# Designing a nanobody against competence protein ComK

The target is competence protein ComK from Bacillaceae.

Target sequence: MRERENPITMNTMAIYPAYHERYQSVILNQTGDHVFSKRSVKDLLDDVCMRNGASYDGRVKAVKHVLPYFRKTPVIISEDPYILAFPTMSPQHYECTWLFCSHIENFTHSNGKTFVHFKNGSMLEVSCSVRVLRTQMERASATLTYFSSYDADLPPSIEKMPGPAIYSSMLPFNPEDPPPIQI

Starting nanobody, numbered sequentially along the chain: QVQLQESGGGLVQAGGSLRLSCAASGRTDSLVAMGWFRQAPGKEREFVAAVRLRIGFFYYADSVKGRFTISRDNAKNTVFLQMNSLKPEDTAVYYCAGADEINSISVEEEYDYWGKGTQVTVSS

This is the structural model for those sequences.
Amino acid sequence: MRERENPITMNTMAIYPAYHERYQSVILNQTGDHVFSKRSVKDLLDDVCMRNGASYDGRVKAVKHVLPYFRKTPVIISEDPYILAFPTMSPQHYECTWLFCSHIENFTHSNGKTFVHFKNGSMLEVSCSVRVLRTQMERASATLTYFSSYDADLPPSIEKMPGPAIYSSMLPFNPEDPPPIQI
Amino acid sequence: QVQLQESGGGLVQAGGSLRLSCAASGRTDSLVAMGWFRQAPGKEREFVAAVRLRIGFFYYADSVKGRFTISRDNAKNTVFLQMNSLKPEDTAVYYCAGADEINSISVEEEYDYWGKGTQVTVSS
């Protein structure tokens, strides 16, 4: 198994706890590789967040300050390039998986199980419902829109966001009822 | 020590379907991944599809995406390969593989256990 100095990249699709004697977390890449790390999921997220200008806790606090996402708060890890992630449940939960929005194609439910379909054609079973995943995807998109529109250095137009793939990779329960931030 | 047994191979016409099964036996409690590889005559063995058993992660080669589906049953020791829209190029011996510890589930050298293979022949 290999450990990288900065294992969270544009290739990262998911991060989850390893529950291993030597490793605390697993990073799932779109290449099909898994990277095992001795660092916790939170430590990996915090490191990449700090490399991009603010701690994990600071980013979560900022979202909670301006949006009503007090549980399972989405996080913008990087703005250039955009790296946007959300947890499937409480980040302290042993089954919590962090999903990276740019890689998500859609969500399905089959035989009592919930699956995340990634754009590379791979699929990950998760312990939360499709409803939770759709809500988290909408929350992540709204978070990105809020902070992009608030940034004085960026145009206020939603069409200039990297995010048509984020919005289009996710269908709400009713496709005639799109997220309020969708233009 | 883990033993893998493939079944479900055979002859099918192009556009048809087959379902392969792989049953694992022996000391299977250490298995973390199972997958399918194939080898056509005169070619190197290539990755087809794999699943990480404990977290339910399913990964496919580009050549089979949308046509093949890897799955597992509630028993932790059996995986399946549903092969739809079969082409003559899919003709190969299909091998089941298993691993106790693996980083890259598409890399055959990382797999510890191998079945004997089952022939799939797709006629024009």

All structures and binding effects here come from a model, so experiments could tell a different story.

## CDR2 and CDR3 along the target's strands

The first candidate makes three edits to the nanobody: I55W, I102S and N103Y. In CDR2, Ile55 rests against the target's Tyr16. In CDR3, Ile102 only grazes the target's Phe36, and Asn103 shares a backbone hydrogen bond with the target's His34. The combination is predicted to be strongly deleterious, leaving the starting design as the incumbent, the best so far. The model cannot place the candidate reliably. Two large aromatic rings may crowd the interface, but the three effects cannot be separated.

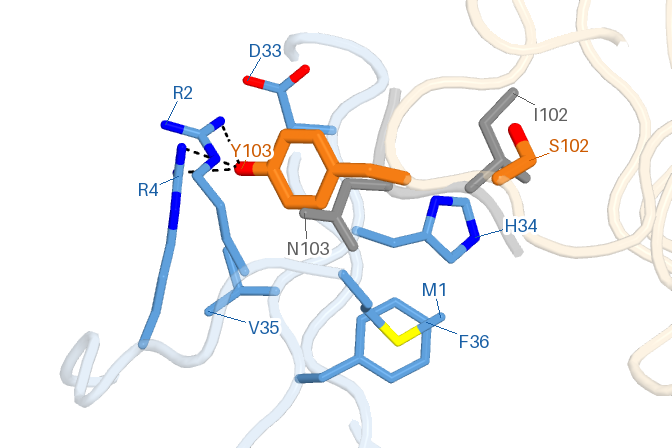
N103Y and I102S near the target's Asp33, His34, Val35 and Phe36, with old side chains in gray, new ones in orange and target residues in blue. In every panel, a dashed line is a polar contact in that particular model; some don't hold up in repeat predictions, and the text doesn't count them.

Next come I55L, F57L and N103R. Besides revisiting the contacts with Tyr16 and His34, this candidate alters the nanobody's Phe57, whose ring lies against the target's Met13, Leu28, His34, Ser122 and Leu124. The modelled interaction gets much weaker. No dependable binding geometry emerges. Leucine may cover that broad patch less well than a flat ring, although either companion edit could also contribute.

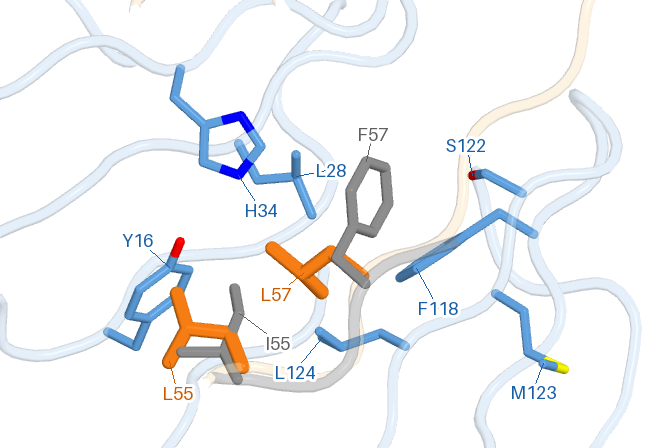
F57L and I55L laid onto the incumbent's pose, near the target's Tyr16, Leu28, His34 and Leu124.

N103D is then tested alone, at the residue whose backbone pairs with the target's His34. It is predicted to destabilize the complex severely. The candidate's placement becomes uncertain, even though aspartate has nearly the shape of asparagine and the same backbone. Perhaps a negative charge held so close to the main chain is poorly accommodated here.

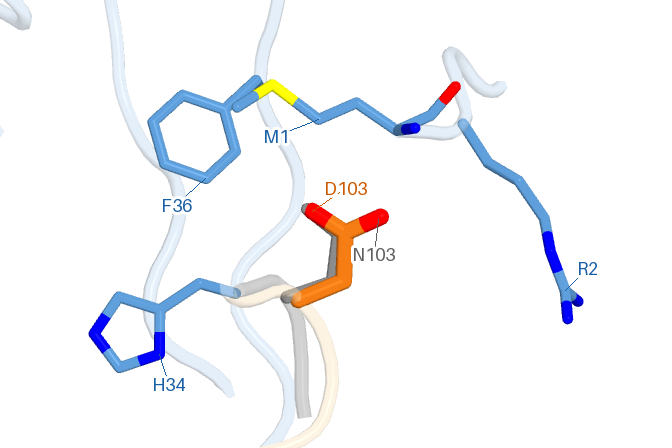
N103D laid onto the incumbent's pose, with the target's Met1, Arg2, His34 and Phe36.

Another candidate pairs N103D with I55W, changing the nanobody's partners for both His34 and Tyr16. The predicted effect is again strongly deleterious. With no trustworthy pose to inspect, we learn only that tryptophan does not rescue the aspartate edit.

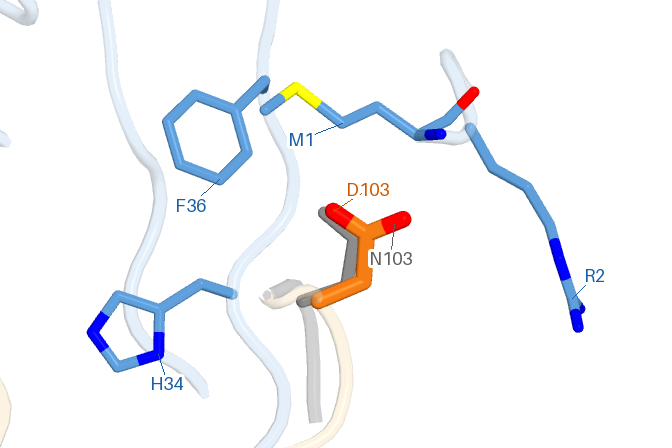
N103D from the double edit, laid onto the incumbent's pose near the target's His34 and Phe36.

I55V and G56A alter neighbouring CDR2 residues. Ile55 touches the target's Tyr16, while Gly56 hydrogen-bonds, backbone to backbone, with the target's Glu125. Together they make the modelled interaction far weaker, so the starting design remains the incumbent. The model finds no convincing arrangement for this candidate. Valine shortens the reach toward Tyr16, and alanine restricts the backbone angles that glycine allows; either could disturb the loop.

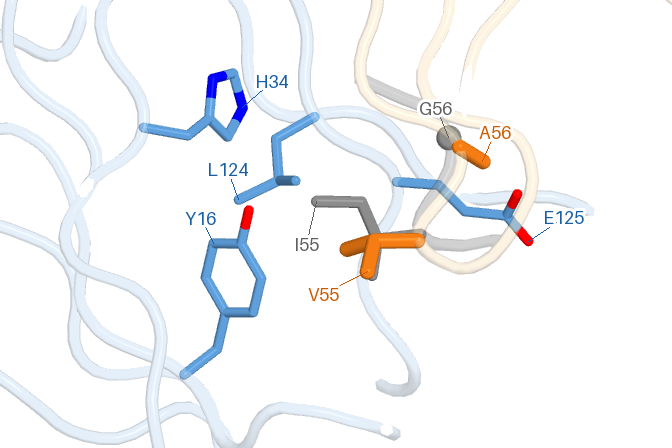
I55V and G56A beside the target's Tyr16, His34, Leu124 and Glu125.

## Around His34 and Glu125

The following candidate changes CDR3 with E101F, N103E and E108L. Neither Glu101 nor Glu108 has a steady contact with the target, whereas Asn103 supplies the backbone bond to His34. This set is predicted to be beneficial, and all three edits pass into the new incumbent.

Phe101 now nestles against the target's His20, Tyr23 and Phe36. Glu103 keeps the backbone bond and also leans on Phe36. Leu108 makes no lasting contact, and the nanobody's Tyr59 stops packing against the target's Thr31. Covering the aromatic patch is a plausible source of the gain, though no edit is isolated. Glutamate's extra methylene may also carry its charge farther from the backbone than aspartate can.

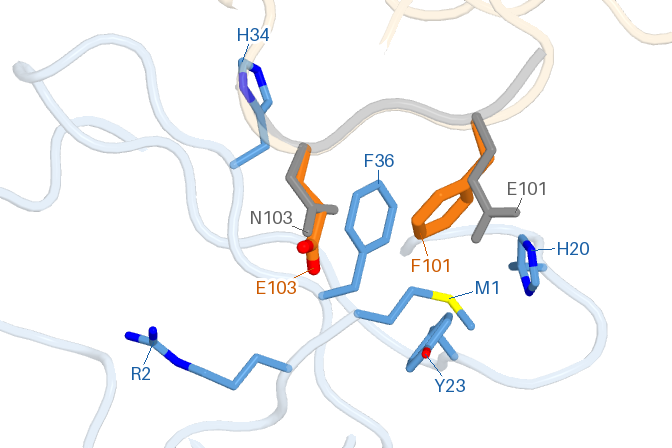
N103E and E101F with the target's His20, Tyr23, His34 and Phe36.

On this new background, G56N adds a side chain to the glycine that pairs with the backbone of the target's Glu125. A large destabilization of the complex is predicted. The pose is too uncertain for contacts to explain it. Asparagine can often adopt glycine-like backbone angles, but apparently that is not enough in this setting.

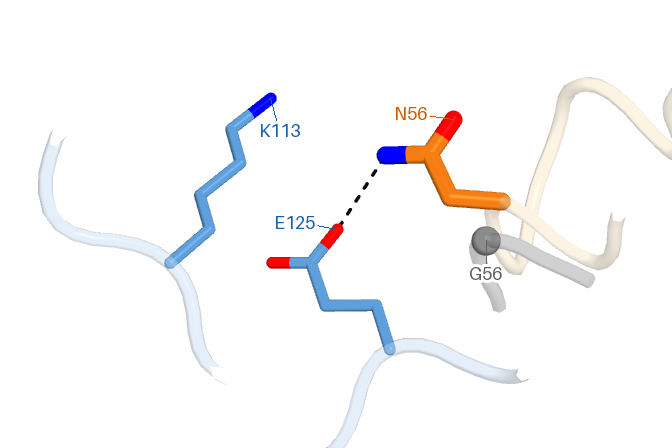
G56N near the target's Lys113 and Glu125.

R52G and F57M change two CDR2 residues that meet the target's His34. Arg52 both hydrogen-bonds to it and lies against it, and Phe57 spans the patch around Leu28. The modelled interaction weakens sharply. The candidate has no well-defined position on the target. Glycine offers no side chain for the hydrogen bond and methionine replaces a rigid ring with a flexible chain, so both are possible causes.

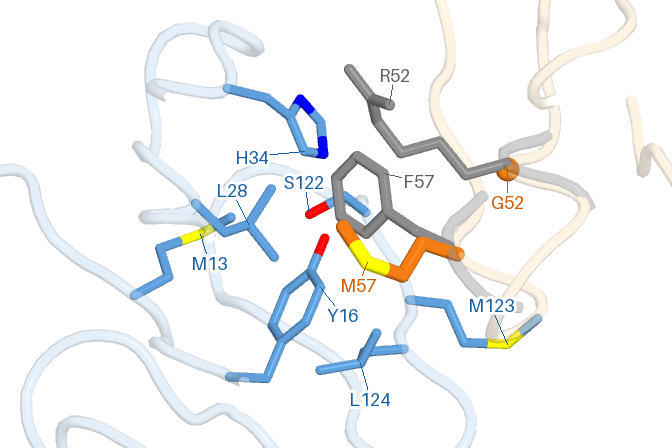
F57M and R52G laid onto the incumbent's pose, near the target's Met13, Tyr16, Leu28, His34 and Leu124.

E103L puts a purely hydrophobic side chain in place of the glutamate that pairs with the target's His34 and touches Phe36. The edit is predicted to be strongly deleterious. Yet Leu103 preserves both interactions, and the nanobody's Arg52 even gains contact with Phe36. The contacts do not explain the loss. One possibility is that this site prefers a side chain with a polar tip.

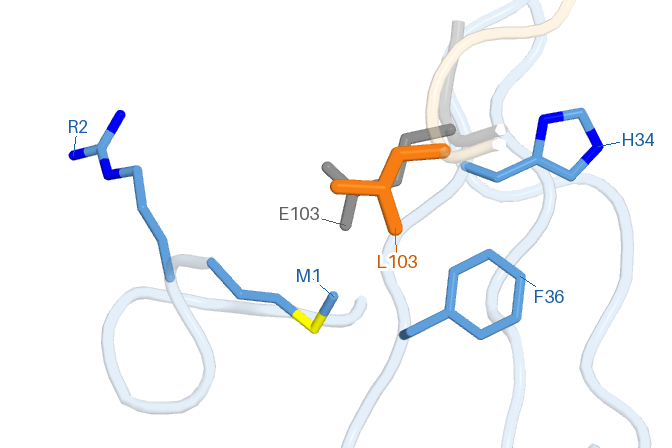
E103L with the target's Met1, Arg2, His34 and Phe36.

R52N shortens and neutralizes the arginine that lies against the target's His34 and hydrogen-bonds to it. Here the modelled interaction gets stronger, and the candidate becomes the incumbent.

Asn52 retains the hydrogen bond while giving up the packing. Elsewhere in the nanobody, Tyr59 regains its contact with the target's Thr31, and Ile105 settles against the target's Gly32 and forms a backbone hydrogen bond with it. Phe101 loses touch with the target's Tyr23. The smaller residue probably lets the two loops seat more closely around Thr31 and Gly32. An edit can thus matter through the contacts of other residues.

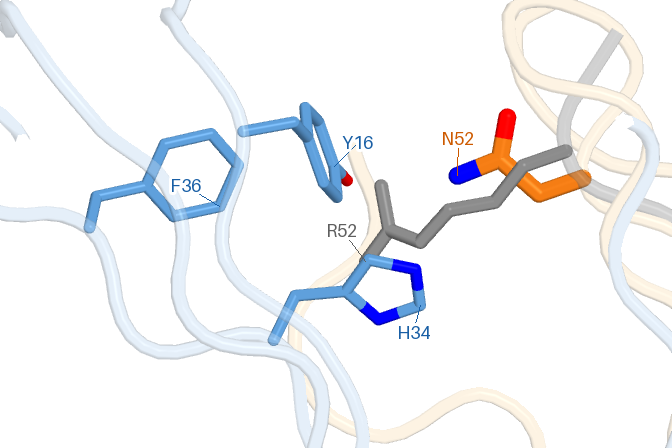
R52N beside the target's Tyr16, His34 and Phe36.

## The Thr31 loop and the adjoining strands

Y59H and S104H introduce two histidines into the nanobody. Tyr59 hydrogen-bonds to the backbone of the target's Thr31 and rests on Thr31 and Gly32, while Ser104 hydrogen-bonds to the target's Asp33. The pair is predicted to be deleterious, and the incumbent stands.

His59 keeps the bond to Thr31 and the contact with Gly32 and adds a hydrogen bond to the target's Ser122, but no longer packs against Thr31. His104 both bonds to and presses against Asp33. The nanobody's Ile55 and Phe57 gain contacts with Leu28 and Gly32, respectively, while Ile105 loses its backbone bond to Gly32. The new contacts apparently do not repay the disturbed fit at Thr31 and Gly32.

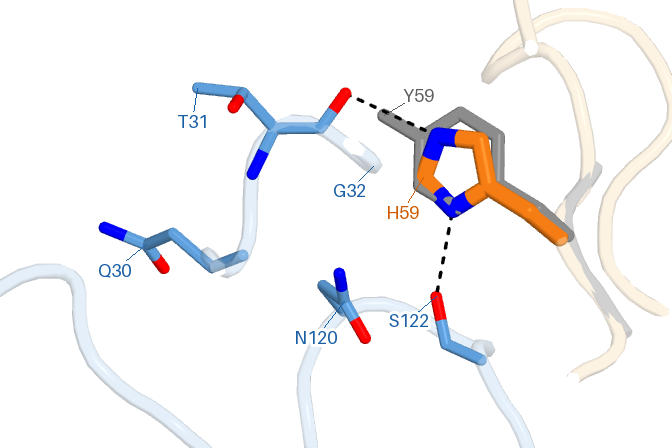
Y59H among the target's Gln30, Thr31, Gly32, Asn120 and Ser122.

F57L now appears by itself, replacing the ring that contacts the target's Met13, Leu28, His34, Ser122 and Leu124. It is predicted to destabilize the complex greatly. The model can no longer dock the nanobody with confidence. Because this edit is isolated, it suggests that hydrophobicity alone is insufficient here, and that the patch needs the ring's breadth and flatness.

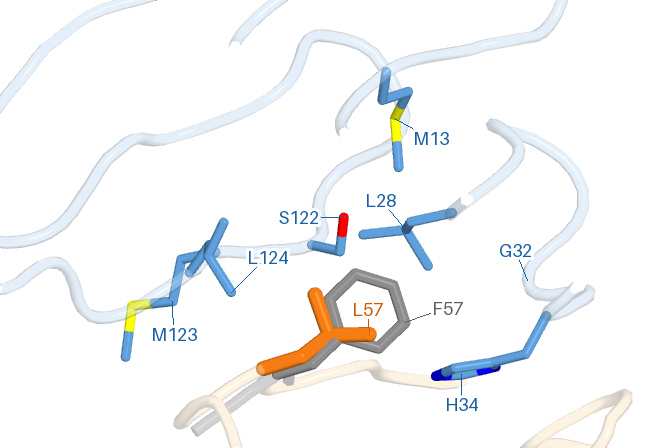
F57L with the target's Met13, Leu28, His34, Ser122 and Leu124.

A further candidate combines N52R, F57Q and E103R. Asn52 hydrogen-bonds to the target's His34, Phe57 covers the patch around Leu28, and Glu103 bonds to His34 through its backbone while touching Phe36. The modelled interaction becomes much weaker. No reliable pose remains. Undoing the favorable R52N and putting a polar amide on a largely hydrophobic patch could account for this, so the result says little about Arg103.

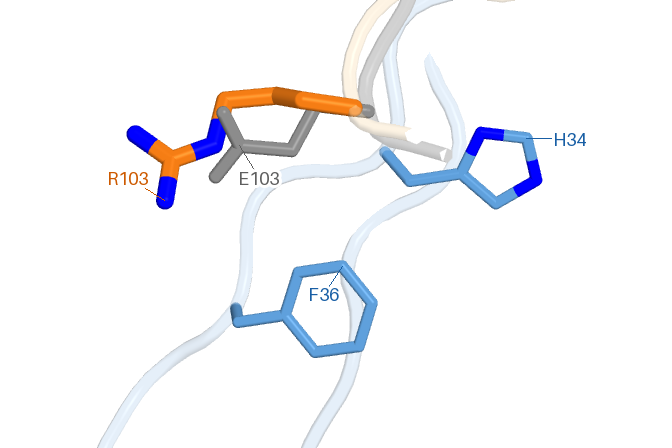
E103R laid onto the incumbent's pose, beside the target's His34 and Phe36.

G56N and E103R are then tried together. Gly56 pairs with the backbone of the target's Glu125, and Glu103 holds the contacts with His34 and Phe36. The pair is predicted to stabilize the complex, and both edits are carried forward.

Asn56 keeps the backbone pairing and adds a side-chain hydrogen bond to Glu125. Arg103 preserves the glutamate's contacts and reaches the target's Tyr23 with a new hydrogen bond. In the framework, the nanobody's Arg72 loses its salt bridge with Glu125, but also leaves the vicinity of the target's like-charged Lys113. The added bonds may explain the gain, though neither edit can claim it alone. G56N fared very poorly alongside Arg52 and Glu103, so its effect seems to depend on context.

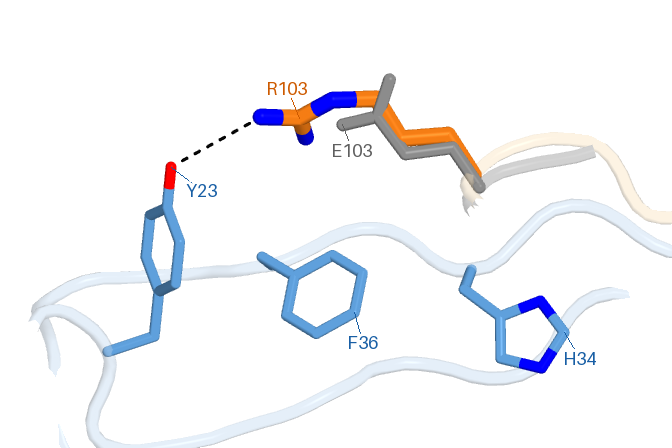
E103R with the target's Tyr23, His34 and Phe36.

Y59P and S104I replace the nanobody's tyrosine that engages the target's Thr31 and Gly32 and the serine that bonds to Asp33. The predicted effect is severely deleterious, and the incumbent is kept. The candidate's binding position is unresolved. Both edits remove a hydrogen-bonding hydroxyl group, and proline may also distort the CDR2 backbone.

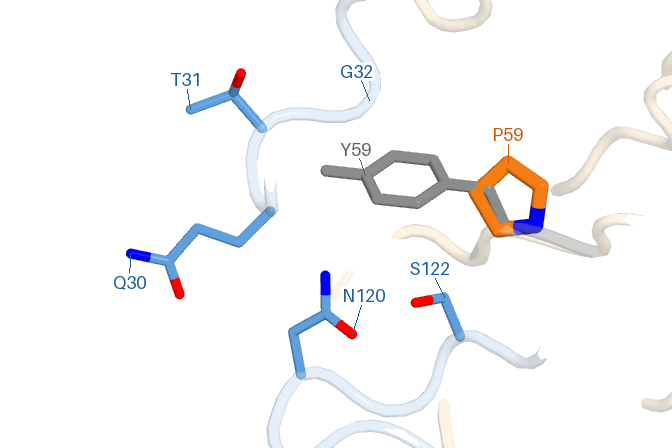
Y59P laid onto the incumbent's pose, near the target's Thr31, Gly32 and Ser122.

## What ComK asks of a binder

The best design overall carries R52N, G56N, E101F, N103R and E108L. Its interface is modelled with confidence, and it is predicted to bind far better than the starting nanobody.

Final sequence: QVQLQESGGGLVQAGGSLRLSCAASGRTDSLVAMGWFRQAPGKEREFVAAVNLRINFFYYADSVKGRFTISRDNAKNTVFLQMNSLKPEDTAVYYCAGADFIRSISVLEEYDYWGKGTQVTVSS

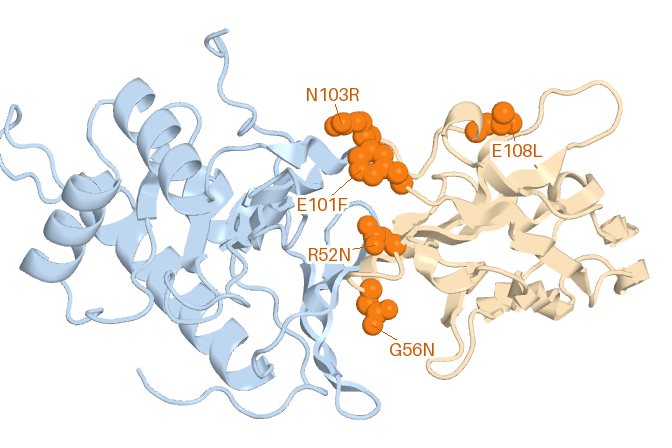
The final complex, with the target in pale blue, the nanobody in pale orange and side chains that differ from the start as orange spheres.

The predictions favor a binder that pairs its backbone with the target's and covers the hydrophobic patches alongside. In CDR2, Asn56 and Phe58 pair with the target's Glu125 and Met123; in CDR3, Arg103 and Ile105 pair with His34 and Gly32. The clearest side-chain preference is for the binder's Phe57 over the target's Met13, Leu28 and Leu124, since every candidate lacking this ring loses its defined pose. The binder's Ile55 against Tyr16 and Leu124, Phe58 against Phe115, and Phe101 against Phe36 extend the packing, although none is tested alone.

Around that core, the predictions favor polar groups of suitable reach. The binder's position 52 suits a compact amide that bonds to the target's His34. Position 103 accommodates a long chain with a polar tip, with arginine reaching Tyr23. Tyr59 and Ser104 are best kept for their bonds to the target's Thr31 and Asp33.

The predictions argue against aspartate or leucine at the binder's position 103, a nonaromatic residue at 57, and changes that loosen the fit around the target's Gly32. Asparagine at 56 is favored only in the company of Asn52 and Arg103, and should be reassessed whenever those residues change.